The target was a bacterial HicB family antitoxin of a type II toxin-antitoxin system.

Target sequence: MPRSTHFPVLIEQDKDGVYIVSCPMFQGCHSYGYTLEEAMENIREAIQACRDEMADISEASTKFIGLRDLELSL

Starting antibody Fv, numbered sequentially along each chain: VH: EVQLVESGPGLVKPSETLSLTCTVSRFSISGYIRTWIRQPPGKGLEWIGGIIGREFPWYSSWAKSRVTISVDTSKNQFSLKLSSVTAADTAVYYCARTGGYSPGSRDWFVLWGQGTLVTVSS VL: DIQMTQSPSSLSASVGDRVTITCQSIKSKKKIRVGWYQQKPGKAPKLLIYEASSLQSGVPSRFSGSGSGTDFTLTISSLQPEDFATYYCAGILKAFFRTTFGQGTKVEIK

This is the structural model for those sequences.
């Protein structure tokens, strides 16, 4: 099996249809696209750049566990 | 027609924080990258950073330790703060915006303010 | 950040001449998107060319852009008096929306 590492990606879409994507594992790791495919390609490249930049600074003090969608009354 | 206007103090003392605001005549939070670019007197253009939405800034590598870009949609504004200034930060500061939904030019700076000179001097 | 190197830093030409300005990206395996801006004295820059070769609306057809990979060119096919200005290339990394300007090329009319 190919070896892989998983990175969580948050996908948001603004009211004008622009996709904003981010990886919470790295500070400042976000990108955008006008299609989901474009946005995902961009965040993949951003994550790879963040990994390369962080190779000399290992500081993963927390683990990503998950996201939850909570409904609250207004 | 959308217009961008820079405002803020024209003189800042060394070690203090340079603070500028760009007022946009018709503000939409989404679809556009709002940007700050500077030009020292007699020199070339230097990209500082930009922001999409309210919470997603990008900064040049020299800027990220000293710069904050923020957005205030209720005032149709986005702002630049540059801390710990020196004489090297003297420049004309431009705000700019990308084409957004205009196909093709959406990532390129189509709209620019007139620029404002900020001088860092004792 | 990417580095964009323009050549020449300045040039002089006569009205009607063909003018060519080059821009080279350095230190990137990643695809670089390139655009060109014109700046006249005392004015904000104006977008001329985006995505290497696409002409921005309202820009005269004597302006054209070409190139790919690391080498890009702005051409003015027949220089006009109003083309006296400084020209900047700009490179964008797709992933980060980080923009780097070239150092500029000043075009002077003889």
């Amino acid at each position: 099996m190919p070896r892989s590492t998983h990175f969580p990606v948050l996908i948001e879409q603004d009211k004008d249809g622009v996709y904003i994507v981010s990886c919470p594992m790295f500070q400042g790791c976000h990108s955008y696209g006008y299609t989901l495919e474009e946005a995902m390609e961009n965040i993949r490249e951003a994550i790879q750049a963040c990994r390369d930049e962080m190779a000399d600074i290992s500081e993963a003090s927390t683990k990503f566990i998950g996201l939850r969608d909570l409904e609250l009354s207004l | 027609e959308v217009q961008l206007v820079e405002s803020g103090p024209g003189l800042v003392k060394p070690s203090e924080t340079l603070s500028l605001t760009c007022t946009v005549s018709r503000f939409s939070i989404s679809g556009y990258i709002r940007t700050w670019i500077r030009q020292p007197p007699g020199k070339g253009l230097e990209w500082i950073g930009g922001i999409i939405g309210r919470e997603f800034p990008w900064y040049s590598s020299w800027a990220k330790s000293r710069v904050t870009i923020s957005v205030d949609t209720s005032k149709n504004q986005f702002s630049l703060k540059l801390s710990s200034v020196t004489a090297a930060d003297t420049a004309v500061y431009y705000c700019a915006r990308t084409g957004g939904y205009s196909p093709g030019s959406r990532d390129w700076f189509v709209l620019w303010g007139q620029g404002t000179l900020v001088t860092v001097s004792s | 950040d990417i580095q964009m190197t323009q050549s020449p830093s300045s040039l002089s030409a006569s009205v009607g001449d063909r003018v060519t300005i080059t821009c080279q990206s350095i230190k990137s395996k990643k695809k670089i998107r390139v655009g060109w801006y014109q700046q006249k004295p005392g004015k904000a820059p104006k977008l001329l060319i985006y995505e290497a070769s696409s002409l921005q609306s309202g820009v005269p057809s004597r302006f054209s852009g070409s190139g790919s990979g690391t080498d890009f060119t702005l051409t003015i096919s027949s220089l006009q008096p109003e083309d006296f200005a400084t020209y900047y290339c700009a490179g964008i990394l797709k992933a980060f929306f980080r923009t780097t300007f070239g150092q500029g090329t000043k075009v002077e009319i003889k």

All structures, and all verdicts on whether a mutation strengthened, weakened or preserved binding, were computed rather than measured.

## Design 1: heavy-chain P57L + light-chain F97L

Heavy-chain Pro57, in CDR-H2, hydrogen-bonded through its backbone to target His30, while light-chain Phe97, in CDR-L3, grazed target Tyr32. Replacing both with leucine was predicted to be harmful. No reliable binding pose emerged. Losing proline's rigidity or the aromatic ring could have been responsible, and the starting design remained the running best.

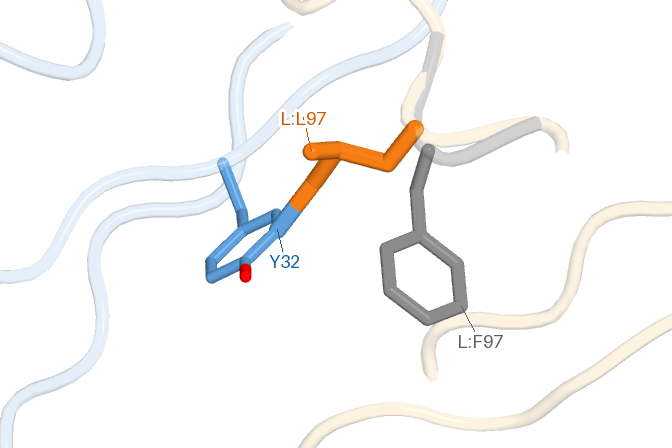
Light-chain F97L beside target Tyr32, with the old side chain in gray, the new one in orange and target residues in blue. Only one of the repeated predictions is pictured each time, with dashes for its possible hydrogen bonds; the text follows the consensus of the predictions, so the two can differ.

## Design 2: heavy-chain W58R

Trp58 of CDR-H2 lay against target His30 and Tyr32 and hydrogen-bonded to the His30 backbone. With arginine there, predicted affinity decreased, and the complex could not be modelled with confidence. Arginine can also donate hydrogen bonds, but it probably could not replace a broad, rigid ring against these aromatic neighbours.

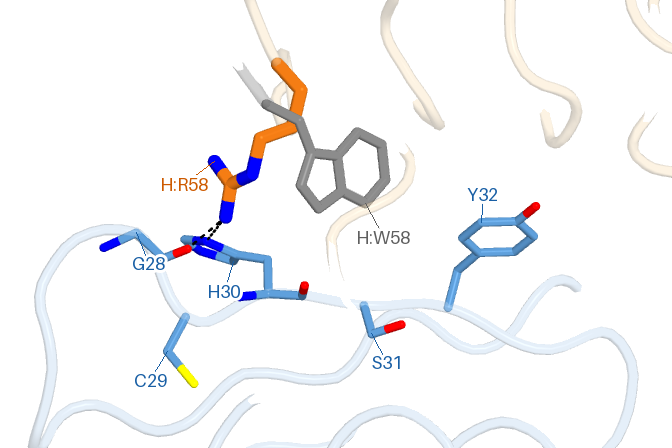
Heavy-chain W58R with target His30, Ser31 and Tyr32.

## Design 3: heavy-chain S30E

Ser30 of CDR-H1 rested against target Asp14 and Asp16. Glutamate was predicted to be harmless but brought no clear gain, and it was not kept. It formed a salt bridge with target Lys15 while sitting close to Asp16, so attraction and repulsion may have cancelled.

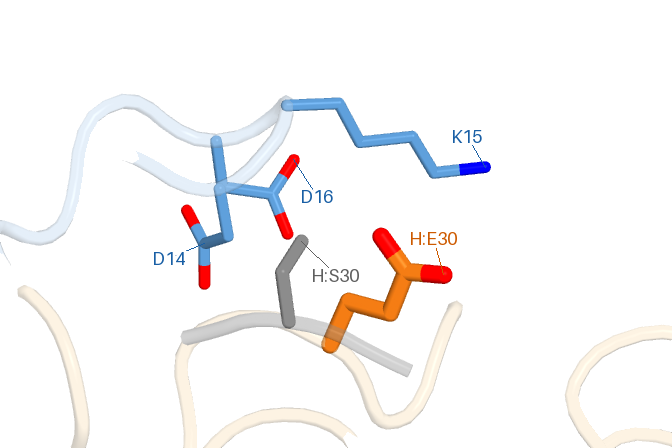
Heavy-chain S30E with target Asp14, Lys15 and Asp16.

## Design 4: heavy-chain I52P + F56L

Within CDR-H2, Ile52 contacted target Tyr32, and Phe56 covered target Ile20 and His30. The double mutant was predicted to bind far more weakly. It had no dependable pose. Proline may have distorted the loop, or leucine may have covered the target's strands less well than a flat ring.

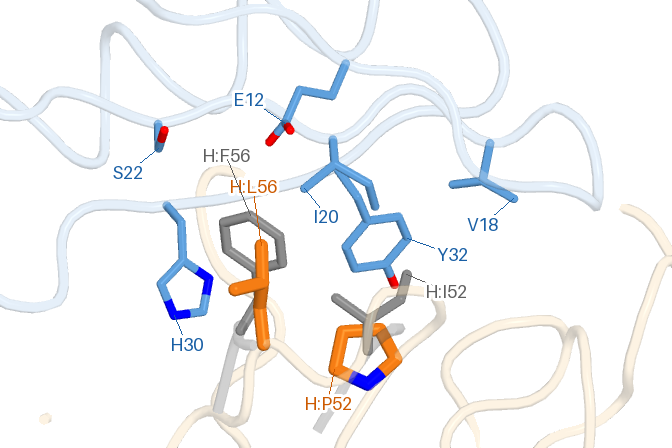
Heavy-chain I52P + F56L with target Ile20, His30 and Tyr32.

## Design 5: light-chain L93N

Leu93 of CDR-L3 had no lasting contact with the target. Asparagine was expected to help, and this design became the running best. The new side chain only brushed target Glu45, and light-chain Lys94 lost its salt bridge to target Glu41, so the contacts did not explain the gain. A polar residue may simply have suited the acidic surroundings better.

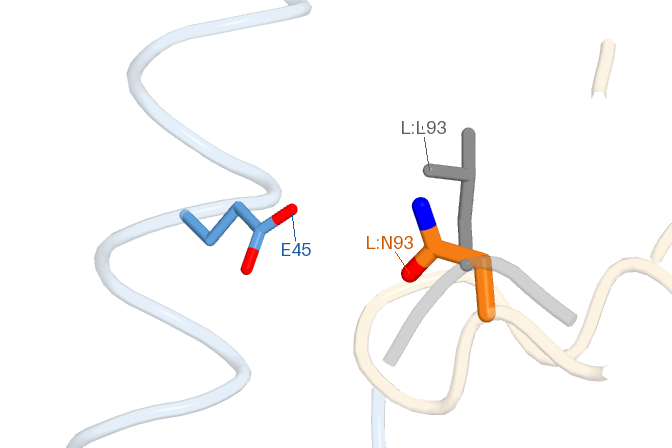
Light-chain L93N beside target Glu45.

## Design 6: heavy-chain F56Y + light-chain T99L

Heavy-chain Phe56 packed against target Ile20 and His30, with a backbone hydrogen bond to the latter. Light-chain Thr99, in CDR-L3, made no steady contact. Predicted affinity increased, and both mutations entered the running best.

Tyr56 retained the old contacts, hydrogen-bonded to target Glu12 and packed against Glu12 and Ser22. Light-chain Leu99 still did not engage the target, while light-chain Lys94 gained a backbone hydrogen bond to target Ser31. A hydroxyl reaching a carboxylate from an already seated ring was a plausible explanation, although neither mutation was tested alone.

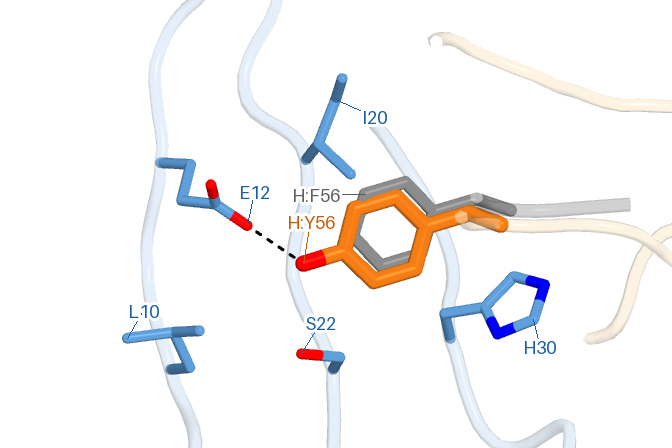
Heavy-chain F56Y with target Glu12, Ile20, Ser22 and His30.

## Design 7: heavy-chain I52W + P57A

In the running best, Ile52 touched target Ile20 and Tyr32, and the Pro57 backbone bonded to target His30. This pair of mutations was expected to hurt. Trp52 additionally reached target Val18, Ala57 preserved the backbone bond, and light-chain Asn93 gained a hydrogen bond to target Glu45. However, heavy-chain Tyr56 lost its packing on target Glu12 and Ser22, and heavy-chain Asp107 its packing on Tyr32. Crowding by tryptophan or a looser loop without proline may have outweighed the additions.

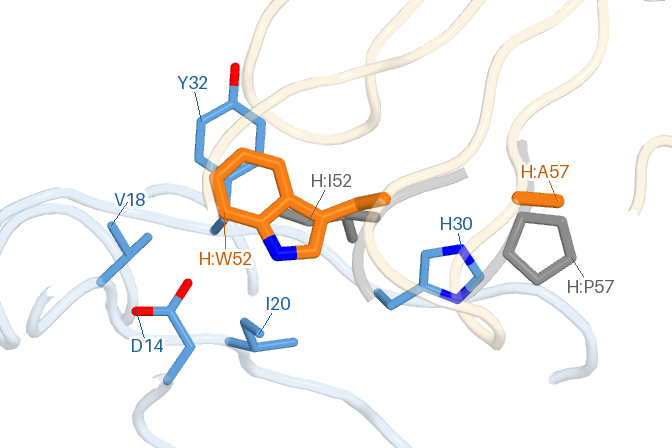
Heavy-chain I52W + P57A with target Val18, Ile20, His30 and Tyr32.

## Design 8: heavy-chain I52L + Y56Q

Ile52 sat on target Ile20 and Tyr32, while Tyr56 spanned target Glu12, Ile20, Ser22 and His30. Predicted affinity decreased sharply, and no convincing complex was found. Leucine was the more conservative change, so suspicion fell on glutamine, which offered hydrogen bonding without an aromatic face.

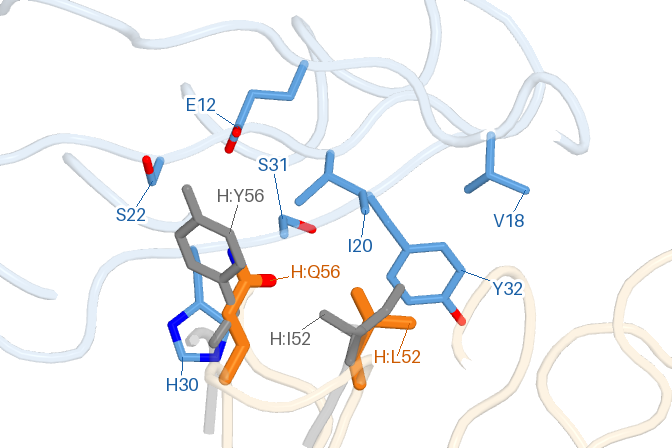
Heavy-chain I52L + Y56Q with target Glu12, Ile20, His30 and Tyr32.

## Design 9: heavy-chain Y56E + light-chain F96N

Heavy-chain Tyr56 hydrogen-bonded to target Glu12 from its seat on Ile20 and His30. Light-chain Phe96, in CDR-L3, lay on Ala46 and Ala49 of a target helix. The combination was predicted to be very harmful, leaving the pose uncertain. Glutamate would have brought negative charge near Glu12, and asparagine a polar group onto a nonpolar patch. Either could have been costly.

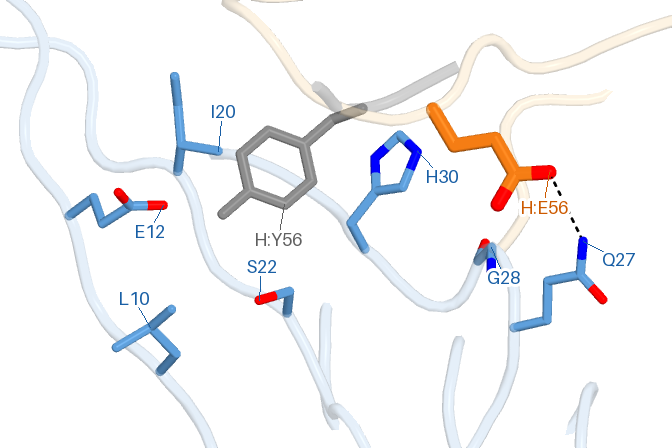
Heavy-chain Y56E with target Glu12, Ile20, Ser22 and His30.

## Design 10: heavy-chain I33P + light-chain A95I

Heavy-chain Ile33, in CDR-H1, touched target Tyr32. Light-chain Ala95, in CDR-L3, fitted against target Asn42 and Glu45 and bonded through its backbone to Ser31. The mutant was predicted to bind more weakly.

Both positions kept their contacts, and Ile95 also reached target Ala46. In CDR-H3, Arg106 gained a backbone bond to target Tyr34, but Asp107 lost its hydrogen bond to Tyr34 and its packing on Tyr32, and came near the like-charged target Glu38. Proline's constraint or isoleucine's bulk may have shifted the fit.

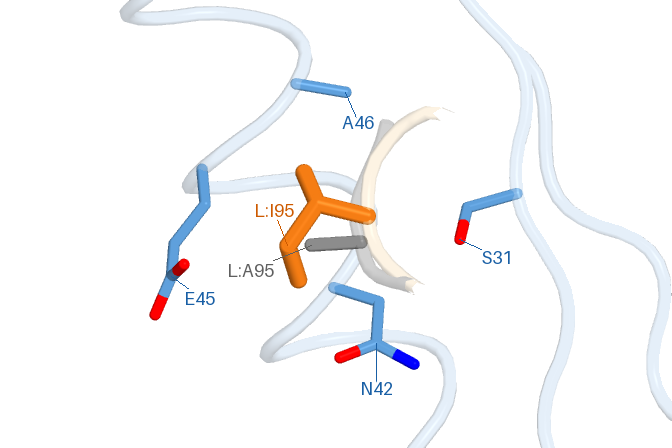
Light-chain A95I with target Ser31, Asn42, Glu45 and Ala46.

## Design 11: heavy-chain P57T + D107N

Pro57 made its backbone bond to target His30, and Asp107 hydrogen-bonded to target Tyr32 and Tyr34. Together, threonine and asparagine were expected to hurt. Thr57 kept the backbone bond, but Asn107 held only the bond to Tyr32, and light-chain Lys94 lost contact with target Ser31 and Tyr32. A neutral amide may have served the tyrosine hydroxyls less well than a carboxylate, though the loss of proline could equally have mattered.

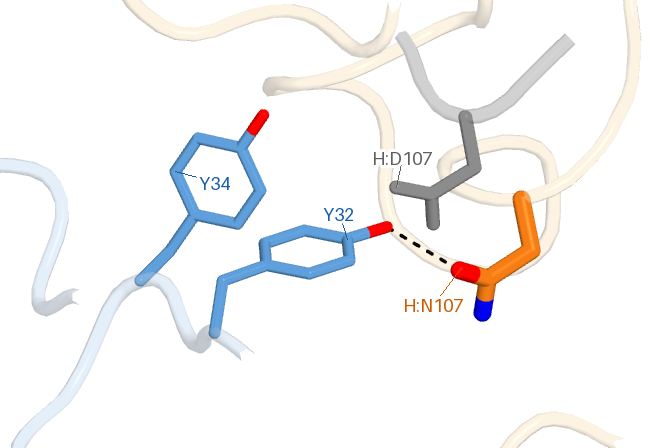
Heavy-chain D107N with target Tyr32 and Tyr34.

## Design 12: heavy-chain Y56L + R106K

Tyr56 covered target Ile20 and His30 and bonded to Glu12, while Arg106 leaned on target Tyr34. Predicted affinity decreased steeply, with no trustworthy pose. Lysine preserved the charge but lacked arginine's flat end group. Leucine, meanwhile, continued a pattern: every design without a ring at position 56 had fared much worse, although each carried another mutation.

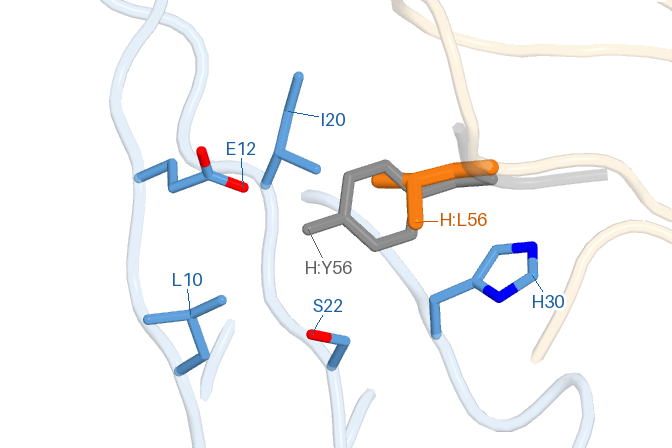
Heavy-chain Y56L with target Glu12, Ile20, Ser22 and His30.

## Design 13: heavy-chain F109L

Phe109 of CDR-H3 made no persistent contact with the target. Leucine was predicted to leave binding about the same and was not adopted. Heavy-chain Arg106 gained a backbone bond to target Tyr34, but Leu109 itself stayed out of contact, which probably explained the tolerance.

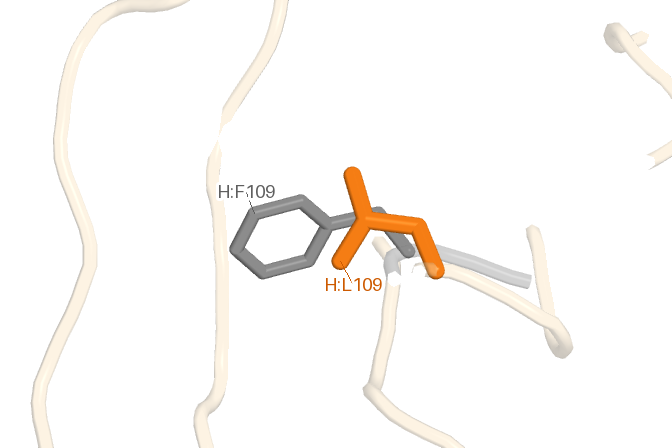
Heavy-chain F109L, with no target residue near enough to be drawn.

## Design 14: heavy-chain I52L

Ile52, which touched target Ile20 and Tyr32, was now changed alone. The mutation was predicted to be harmless, and the running best kept isoleucine. Leucine, similar in size and hydrophobicity, made the same contacts. Heavy-chain Tyr56 lost its packing on target Glu12 and Ser22 without evident cost, suggesting that this packing was dispensable. The result also pointed to Y56Q as the main liability in design 8.

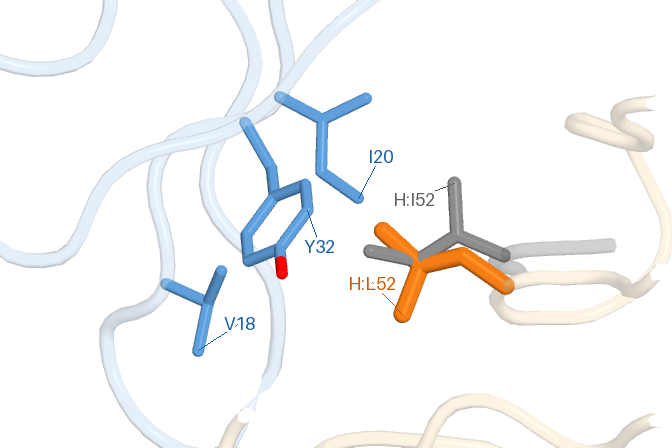
Heavy-chain I52L with target Val18, Ile20 and Tyr32.

## Design 15: heavy-chain G53H + light-chain F96L

Heavy-chain Gly53, in CDR-H2, had no stable contact, and light-chain Phe96 rested on target Ala46 and Ala49. This design was predicted to bind more tightly and became the running best. His53 hydrogen-bonded to target Asp14 and packed against Asp14 and Ile20. Leu96 retained only Ala46, and heavy-chain Tyr56 again lost its packing on target Glu12 and Ser22. Histidine plausibly filled unused space with a ring suited to both polar and nonpolar neighbours, but the contributions were not separated.

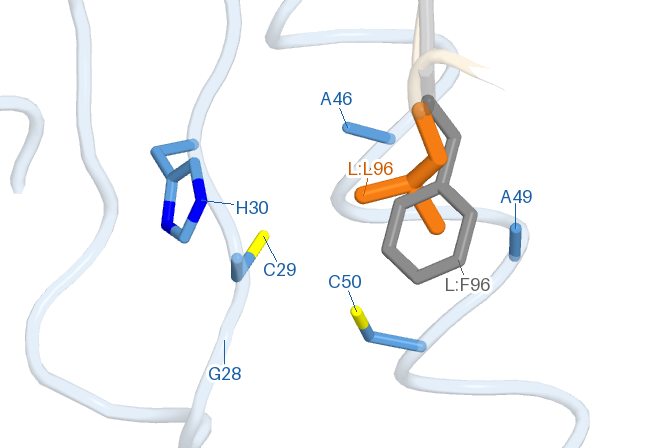
Light-chain F96L with target His30, Ala46, Ala49 and Cys50.

## What the predictions favored

The best design overall carried heavy-chain G53H + F56Y and light-chain L93N + F96L + T99L. It was predicted to bind far more tightly than the start, with moderate confidence in the modelled interface.

Final sequence: VH: EVQLVESGPGLVKPSETLSLTCTVSRFSISGYIRTWIRQPPGKGLEWIGGIIHREYPWYSSWAKSRVTISVDTSKNQFSLKLSSVTAADTAVYYCARTGGYSPGSRDWFVLWGQGTLVTVSS VL: DIQMTQSPSSLSASVGDRVTITCQSIKSKKKIRVGWYQQKPGKAPKLLIYEASSLQSGVPSRFSGSGSGTDFTLTISSLQPEDFATYYCAGINKALFRLTFGQGTKVEIK

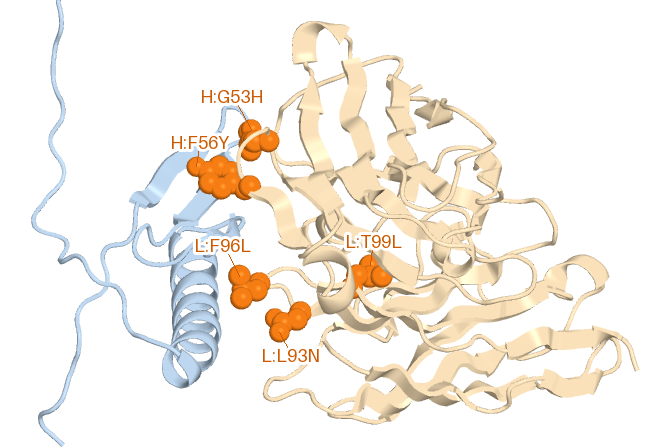
The whole final complex, with the target in pale blue, the binder in pale orange and side chains that differ from the start as orange spheres.

The interface centred on target Ile20, His30 and Tyr32. Against this surface, the predictions favored heavy-chain tryptophan at 58, an aromatic ring at 56 and a medium-sized aliphatic residue at 52, with Ile33 and Pro57 retained. Around it, the best design matched polar groups: heavy-chain Tyr56 with target Glu12, His53 with Asp14, and Asp107 with Tyr32 and Tyr34, while Arg106 packed on Tyr34.

On the light chain, the predictions favored asparagine over leucine at 93. The preferred designs also kept a small residue at 95, with its backbone bonded to target Ser31, a hydrophobic one at 96 against Ala46, and Phe97 beside Tyr32. Lysines complemented the acidic helix in the final model, with light-chain Lys94 and Lys30 meeting target Glu38 and Glu45, and heavy-chain Lys64 meeting Glu53.

The predictions argued against losing the rings at heavy-chain 56 or 58, and added negative charge brought no benefit. More tentatively, since these changes came only in pairs, they disfavored removing heavy-chain Pro57 or the charge of Asp107, introducing proline at heavy-chain 33 or 52, and adding bulk at heavy-chain 52 or light-chain 95.